Client: A phenylalanine in a target loop sits in the middle of the site, ringed by side chains from my nanobody. The target is a bacterial RidA family protein.

Target sequence: MARQNISSGGRFEPVFGYSRAVRVGNQVFVSGTTARDPHLDGTDAYQQAKAVLDIINAVLAEAGSSPAAVVRTVTYVTDIGDAELVAKAHSEVFGDVLPAATMVEVSGLMDPRMKVEIEAHAVEE

Starting nanobody: QVQLQESGGGLVQAGGSLRLSCAASERLRGAGVFGWFRQGPGKEREFAAAILRIGGITYYADSVKGRFTISRDNDKNTVYLQMNSLKPDDTAVYYCAAMFNPFDGNDDDEDDYDYWGQGTQVTVSS

Structure prediction before any mutation:
């Protein structure tokens, strides 16, 4: 069964034992993704979610997939009051795709400025 | 508010040694990477060294490898750069920097560092 580990290009990946995404056959698993500068300072959860989804979509393309194949997302927010802002960004990308989705509040993400993290799972037909 | 503060810069003769310190605020204790960058007269800022919080793994620019040593004291939340066998080309303002999220990051890419100190001048005379 073919397996492809997709690198972010980051030199710390071997230290952490992680990949940006993994493709196994017709499935793609995209690691939890957050916004990065310049999309962290002075941005709200909608803006951060859009930046996150841009990264996820680029990674899906690198894996030979697309947002159309996404069947599952999990969204982590630091403030559940941001749910509608994040849902807006999610709907703009997945409104015609309709993946099974979860959103939950967590006590924090890696950087205190981060408001949202998203992971995605795609299944190619 | 100052998040990173460098000290220990100064004037030193070629062949000499200096030790730079970078005191990090408590909010940066969880940062995944600390690095040192430097900017010589009329030059672009360049990477010198980095230390990863987990495992203490270190990275060095080729120009300083073997002469500089980066280290971290977690109790003091302080990062050090021991600079030996200094050369006039090492003259620069040295900046401490911190990267919170090292996932997808690179040690030598200044755009991946979120917080920066004010810099400390190191001058190496011939």
């Amino acid at each position: 069964m073919a397996r492809q580990n997709i690198s972010s290009g980051g030199r710390f990946e071997p230290v952490f034992g992680y990949s940006r995404a993994v493709r196994v056959g017709n499935q793609v698993f995209v690691s939890g993704t957050t916004a990065r500068d310049p999309h962290l300072d002075g941005t709200d959860a909608y803006q951060q979610a859009k930046a996150v989804l841009d990264i996820i979509n680029a990674v899906l393309a690198e894996a030979g997939s697309s947002p159309a194949a996404v069947v599952r997302t999990v969204t982590y927010v630091t403030d559940i009051g941001d749910a509608e802002l994040v849902a807006k960004a999610h709907s703009e990308v997945f409104g015609d795709v309709l993946p099974a989705a979860t959103m939950v509040e967590v006590s924090g993400l890696m950087d205190p400025r981060m408001k949202v993290e998203i992971e995605a799972h795609a299944v190619e037909e | 508010q100052v998040q990173l503060q460098e000290s220990g810069g100064g004037l030193v003769q070629a062949g000499g040694s200096l030790r730079l310190s970078c005191a990090a605020s408590e909010r940066l204790r969880g940062a995944g990477v600390f690095g040192w960058f430097r900017q010589g007269p009329g030059k672009e800022r360049e990477f010198a060294a980095a230390i990863l919080r987990i495992g203490g793994i270190t990275y060095y620019a080729d120009s300083v490898k073997g002469r500089f040593t980066i280290s971290r004291d977690n109790d003091k939340n302080t990062v050090y750069l021991q600079m030996n066998s200094l050369k006039p080309d090492d003259t620069a303002v040295y900046y401490c920097a911190a990267m919170f999220n090292p996932f997808d990051g690179n040690d030598d890419d200044e755009d991946d560092y979120d917080y920066w100190g004010q810099g400390t001048q190191v001058t190496v005379s011939s």

Consultant: That is the target's Phe12, numbering each chain sequentially rather than by an antibody scheme. All structures and binding outcomes here are computed, not measured.

Client: How does D107L stack up against the starting sequence?

Consultant: Far behind it in predicted binding. Binder Asp107, in CDR3, forms a salt bridge with target Arg11 and rests against Phe12. Leucine probably gives up that pairing without compensation, and no reliable pose emerges.

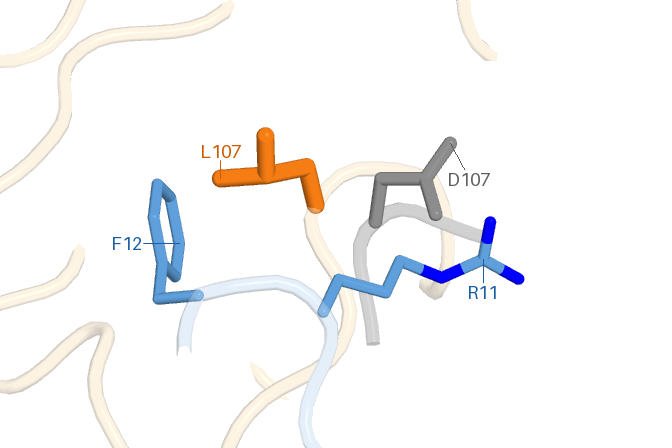
D107L near target Arg11 and Phe12, with the old side chain gray, the new one orange and target residues blue. These views use one predicted model apiece and draw its polar contacts as dashes; the description keeps to bonds found in a majority of the models.

Client: Does D107Q improve binding?

Consultant: No, predicted binding declines. Glutamine still touches target Phe12, but the salt bridge goes, and binder Leu52 loses target Val15. Polarity alone seems a poor substitute for the charge.

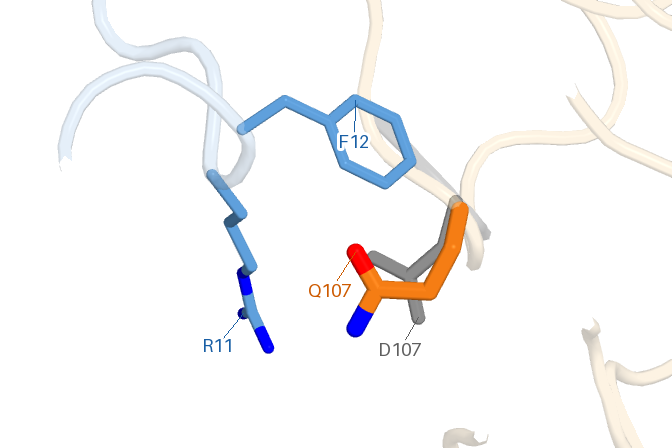
D107Q beside target Arg11 and Phe12.

Client: Is N106M predicted to strengthen or weaken binding?

Consultant: To weaken it greatly, leaving no dependable pose. Binder Asn106 hydrogen-bonds to the backbone of target Arg11, a role that methionine's greasy side chain presumably cannot fill.

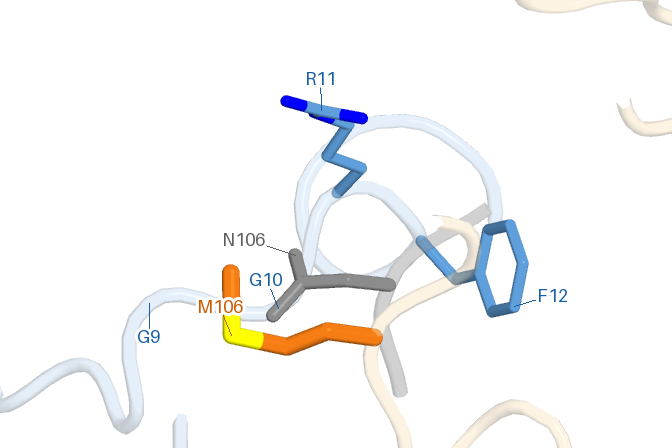
N106M with the target loop from Gly9 to Phe12.

Client: I only have budget for improvements. Does L52F+I57L qualify?

Consultant: It doesn't; modelled binding drops sharply. In CDR2, Leu52 nestles against target Phe12, Val15 and Phe16, while Ile57 touches Val15. The new shapes may fit this hydrophobic patch badly, but the pose is uncertain and neither change is isolated.

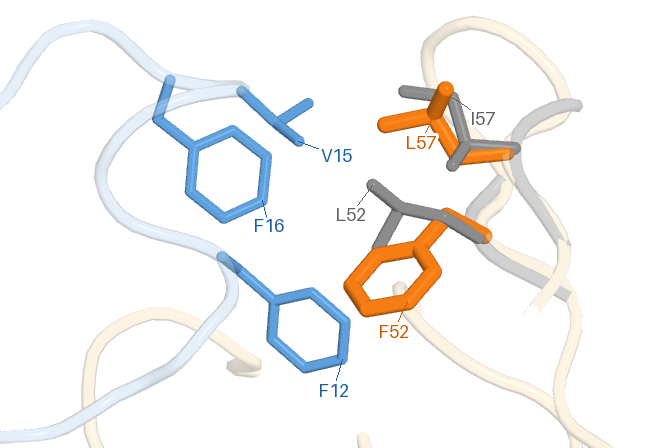
L52F+I57L laid onto the parent's pose, with target Phe12, Val15 and Phe16.

Client: Does D107R reduce affinity?

Consultant: Yes, predicted affinity falls steeply, and the binder finds no convincing placement. A positive charge replaces the partner of target Arg11, so repulsion is a plausible cause.

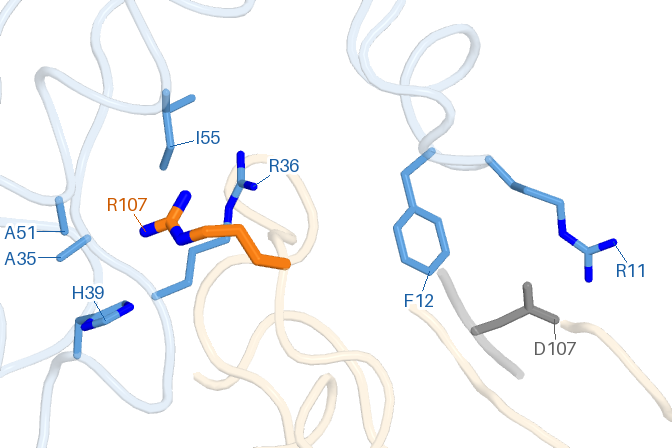
D107R laid onto the parent's pose, with target residues including Arg11, Phe12 and Arg36.

Client: What happens with F103L+D104L+G105W?

Consultant: Computed binding gets much weaker, with no trustworthy pose. In CDR3, Phe103 lies against target Phe16 and Tyr18. Asp104 hydrogen-bonds to target Ser8 and Tyr18 and forms salt bridges with Arg20 and Arg36, while Gly105 bonds backbone to backbone with target Arg11. Lost polar contacts or tryptophan's bulk could each be responsible.

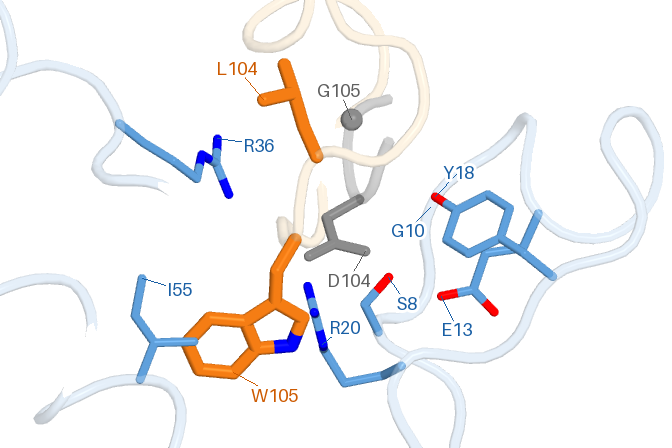
D104L and G105W with target residues including Ser8, Tyr18, Arg20 and Arg36.

Client: How does P102I compare with the parent sequence?

Consultant: Roughly level in the prediction, so it isn't kept. Binder Pro102 touches target Phe12 and Phe16; isoleucine retains only Phe16. Target Met110 trades binder Asn101 for Phe103, and binder Asp112 gains a salt bridge with target Arg36. Gains and losses may cancel.

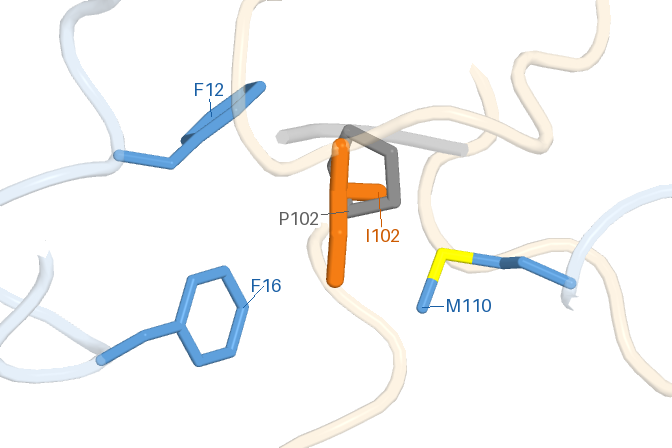
P102I with target Phe12, Phe16 and Met110.

Client: Does F100H+D107P improve binding?

Consultant: Yes, predicted binding improves, making this the parent sequence. Binder His100 sits against target Asp111 and Pro112, as phenylalanine did. Pro107 gives up the salt bridge but lies against target Arg11 and Phe12, so that bridge is dispensable here. Proline may steady the loop as the earlier replacements could not, though credit belongs to the pair.

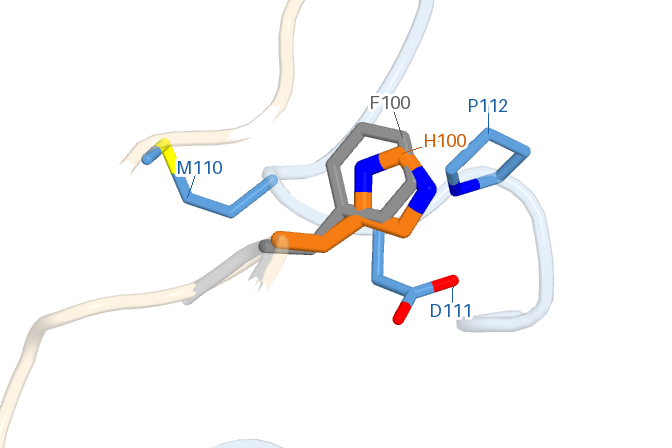
F100H beside target Met110, Asp111 and Pro112.

Client: Should L52E+Y59T strengthen or weaken binding?

Consultant: It is predicted to weaken it severely, without a credible pose. Glutamate brings charge to the hydrophobic patch that binder Leu52 covers, and threonine removes the Tyr59 ring touching target Phe12. Either could be costly.

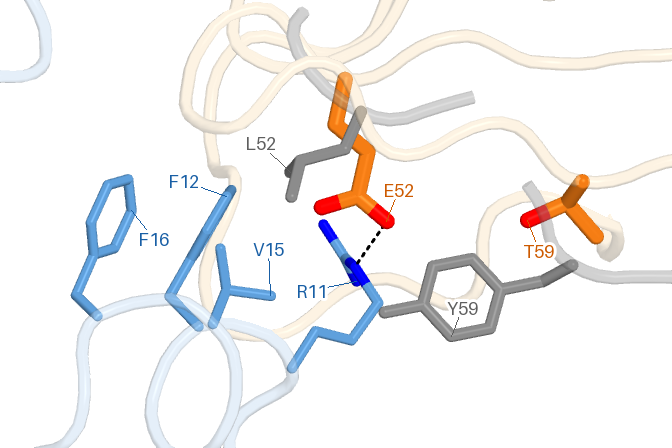
L52E+Y59T with target Arg11, Phe12, Val15 and Phe16.

Client: Does L52F+N106W earn a place in my budget?

Consultant: It doesn't; expected binding plunges and the pose is unresolved. Phenylalanine may crowd the patch under binder Leu52, while tryptophan replaces the amide bonding to target Arg11's backbone. The round cannot separate these effects.

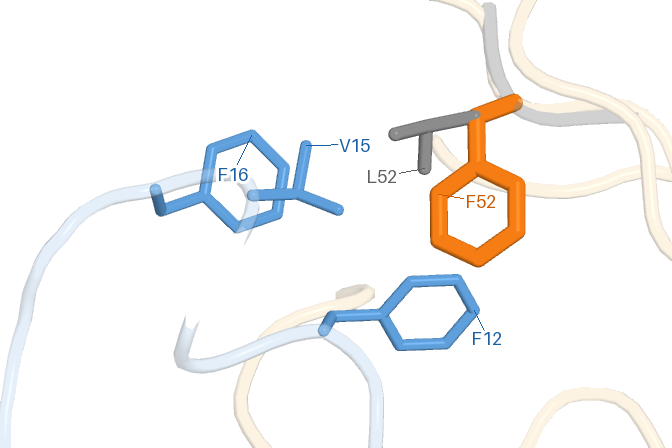
L52F laid onto the parent's pose, with target Phe12, Val15 and Phe16.

Client: Does I57S+D108H+Y115I reduce affinity?

Consultant: Yes, modelled affinity decreases. Binder Ser57 only grazes target Val15, which isoleucine covered. His108 hydrogen-bonds to target Arg11 where aspartate made a salt bridge, and Ile115 loses tyrosine's faint contact with target Arg113. These losses may add up.

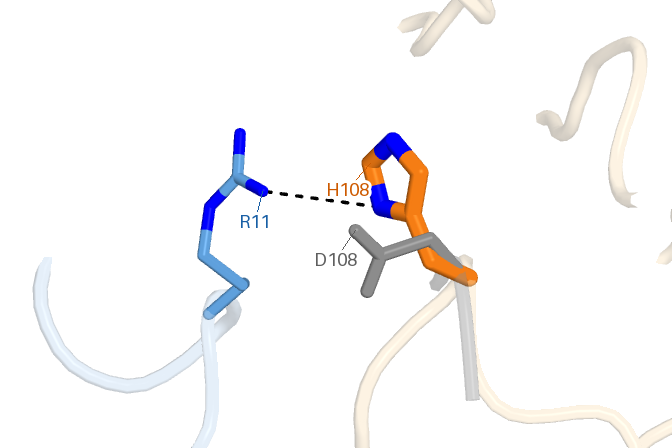
D108H beside target Arg11.

Client: What happens with G105A?

Consultant: Predicted binding improves, and the change joins the parent sequence. Alanine keeps the backbone hydrogen bond to target Arg11 and adds contact with Phe12, although binder Met99 loses its own. The methyl probably fills a small space beside the ring.

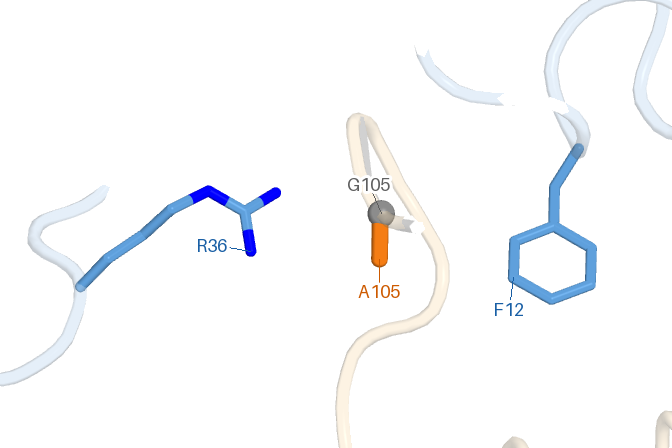
G105A with target Phe12 and Arg36.

Client: How does Y59I stack up?

Consultant: Behind the parent sequence in computed binding. Isoleucine still reaches target Phe12, but three other binder contacts fade: Leu52 with Val15, Ala105 with Phe12, and Asn106's packing against Arg11. Tyrosine's ring may help seat both loops.

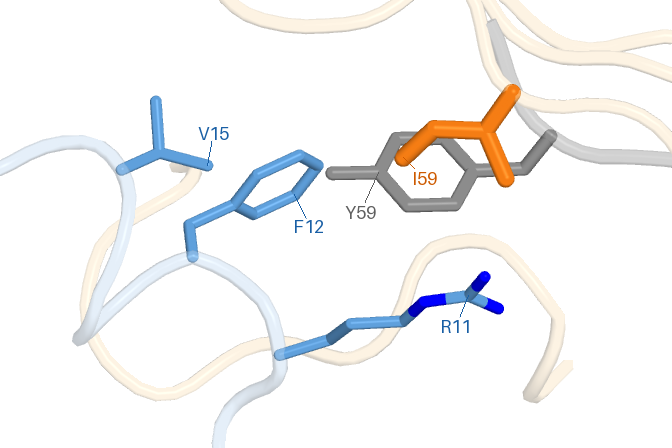
Y59I with target Arg11, Phe12 and Val15.

Client: Does L52M+D104I improve binding?

Consultant: No, predicted binding declines drastically, with no settled pose. Methionine alters the fit against the target's hydrophobic patch, and isoleucine cannot reproduce binder Asp104's side-chain bonds to target Ser8, Tyr18 and Arg20. I suspect the latter more, but neither change appears alone.

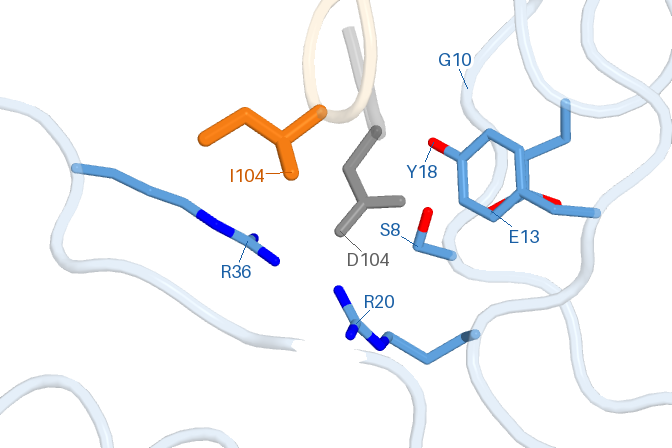
D104I with target residues including Ser8, Tyr18 and Arg20.

Client: Is N101D+F103R+D114S predicted to strengthen or weaken binding?

Consultant: To strengthen it, so all three are kept. Binder Asp101 retains asparagine's contacts with target Met110 and Met114 and adds a salt bridge to Arg36. Binder Arg103 loses target Phe16, keeps Tyr18, Met110 and a backbone hydrogen bond to Arg36, and pairs with Glu117. Binder Asp114 had a salt bridge with target Arg113 but sat near the like-charged Asp37 and Asp111; serine instead hydrogen-bonds to Asp37 and Arg113. Better charge matching probably explains the shared gain.

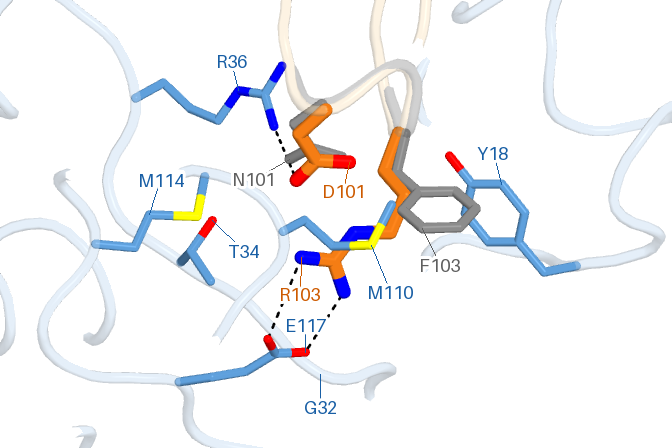
F103R and N101D with target residues including Tyr18, Arg36, Met110 and Glu117.

Client: Which design is best overall?

Consultant: The one carrying F100H+N101D+F103R+G105A+D107P+D114S. Its predicted binding is far better than the start's, with a confidently modelled interface.

Final nanobody: QVQLQESGGGLVQAGGSLRLSCAASERLRGAGVFGWFRQGPGKEREFAAAILRIGGITYYADSVKGRFTISRDNDKNTVYLQMNSLKPDDTAVYYCAAMHDPRDANPDDEDDYSYWGQGTQVTVSS

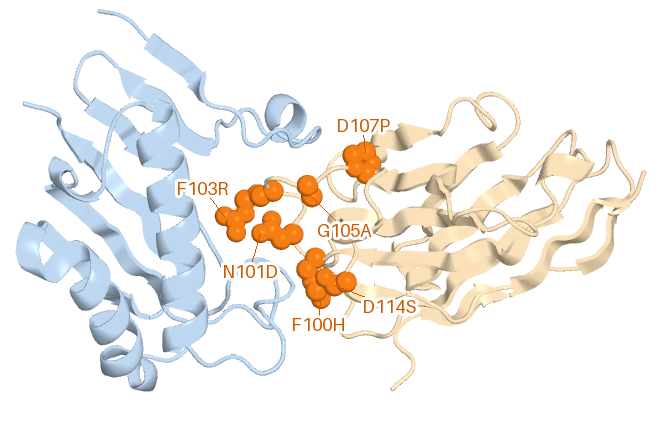
The final complex, with the target pale blue, the binder pale orange and the changed side chains as orange spheres.

Client: What does this target want from a binder?

Consultant: The predictions favor close, nonpolar cover for target Phe12, Val15 and Phe16, supplied by binder Val33, Leu52, Ile54, Ile57, Tyr59 and Pro102, plus a small alanine at 105. Along target Arg11, they favor binder Asn106's amide, Asp108's charge and Pro107, the last seen only alongside His100.

Around that core they favor matched polar partners: binder Asp104 for target Ser8, Tyr18 and Arg20, Asp101 for Arg36, Arg103 for Glu117, and neutral Ser114 by Asp37 and Arg113. On the binder, they argue against methionine at 106, isoleucine at 59, and leucine, glutamine or arginine at 107. Replacing Leu52 or making position 104 hydrophobic also looks risky, though that evidence comes only from combined changes.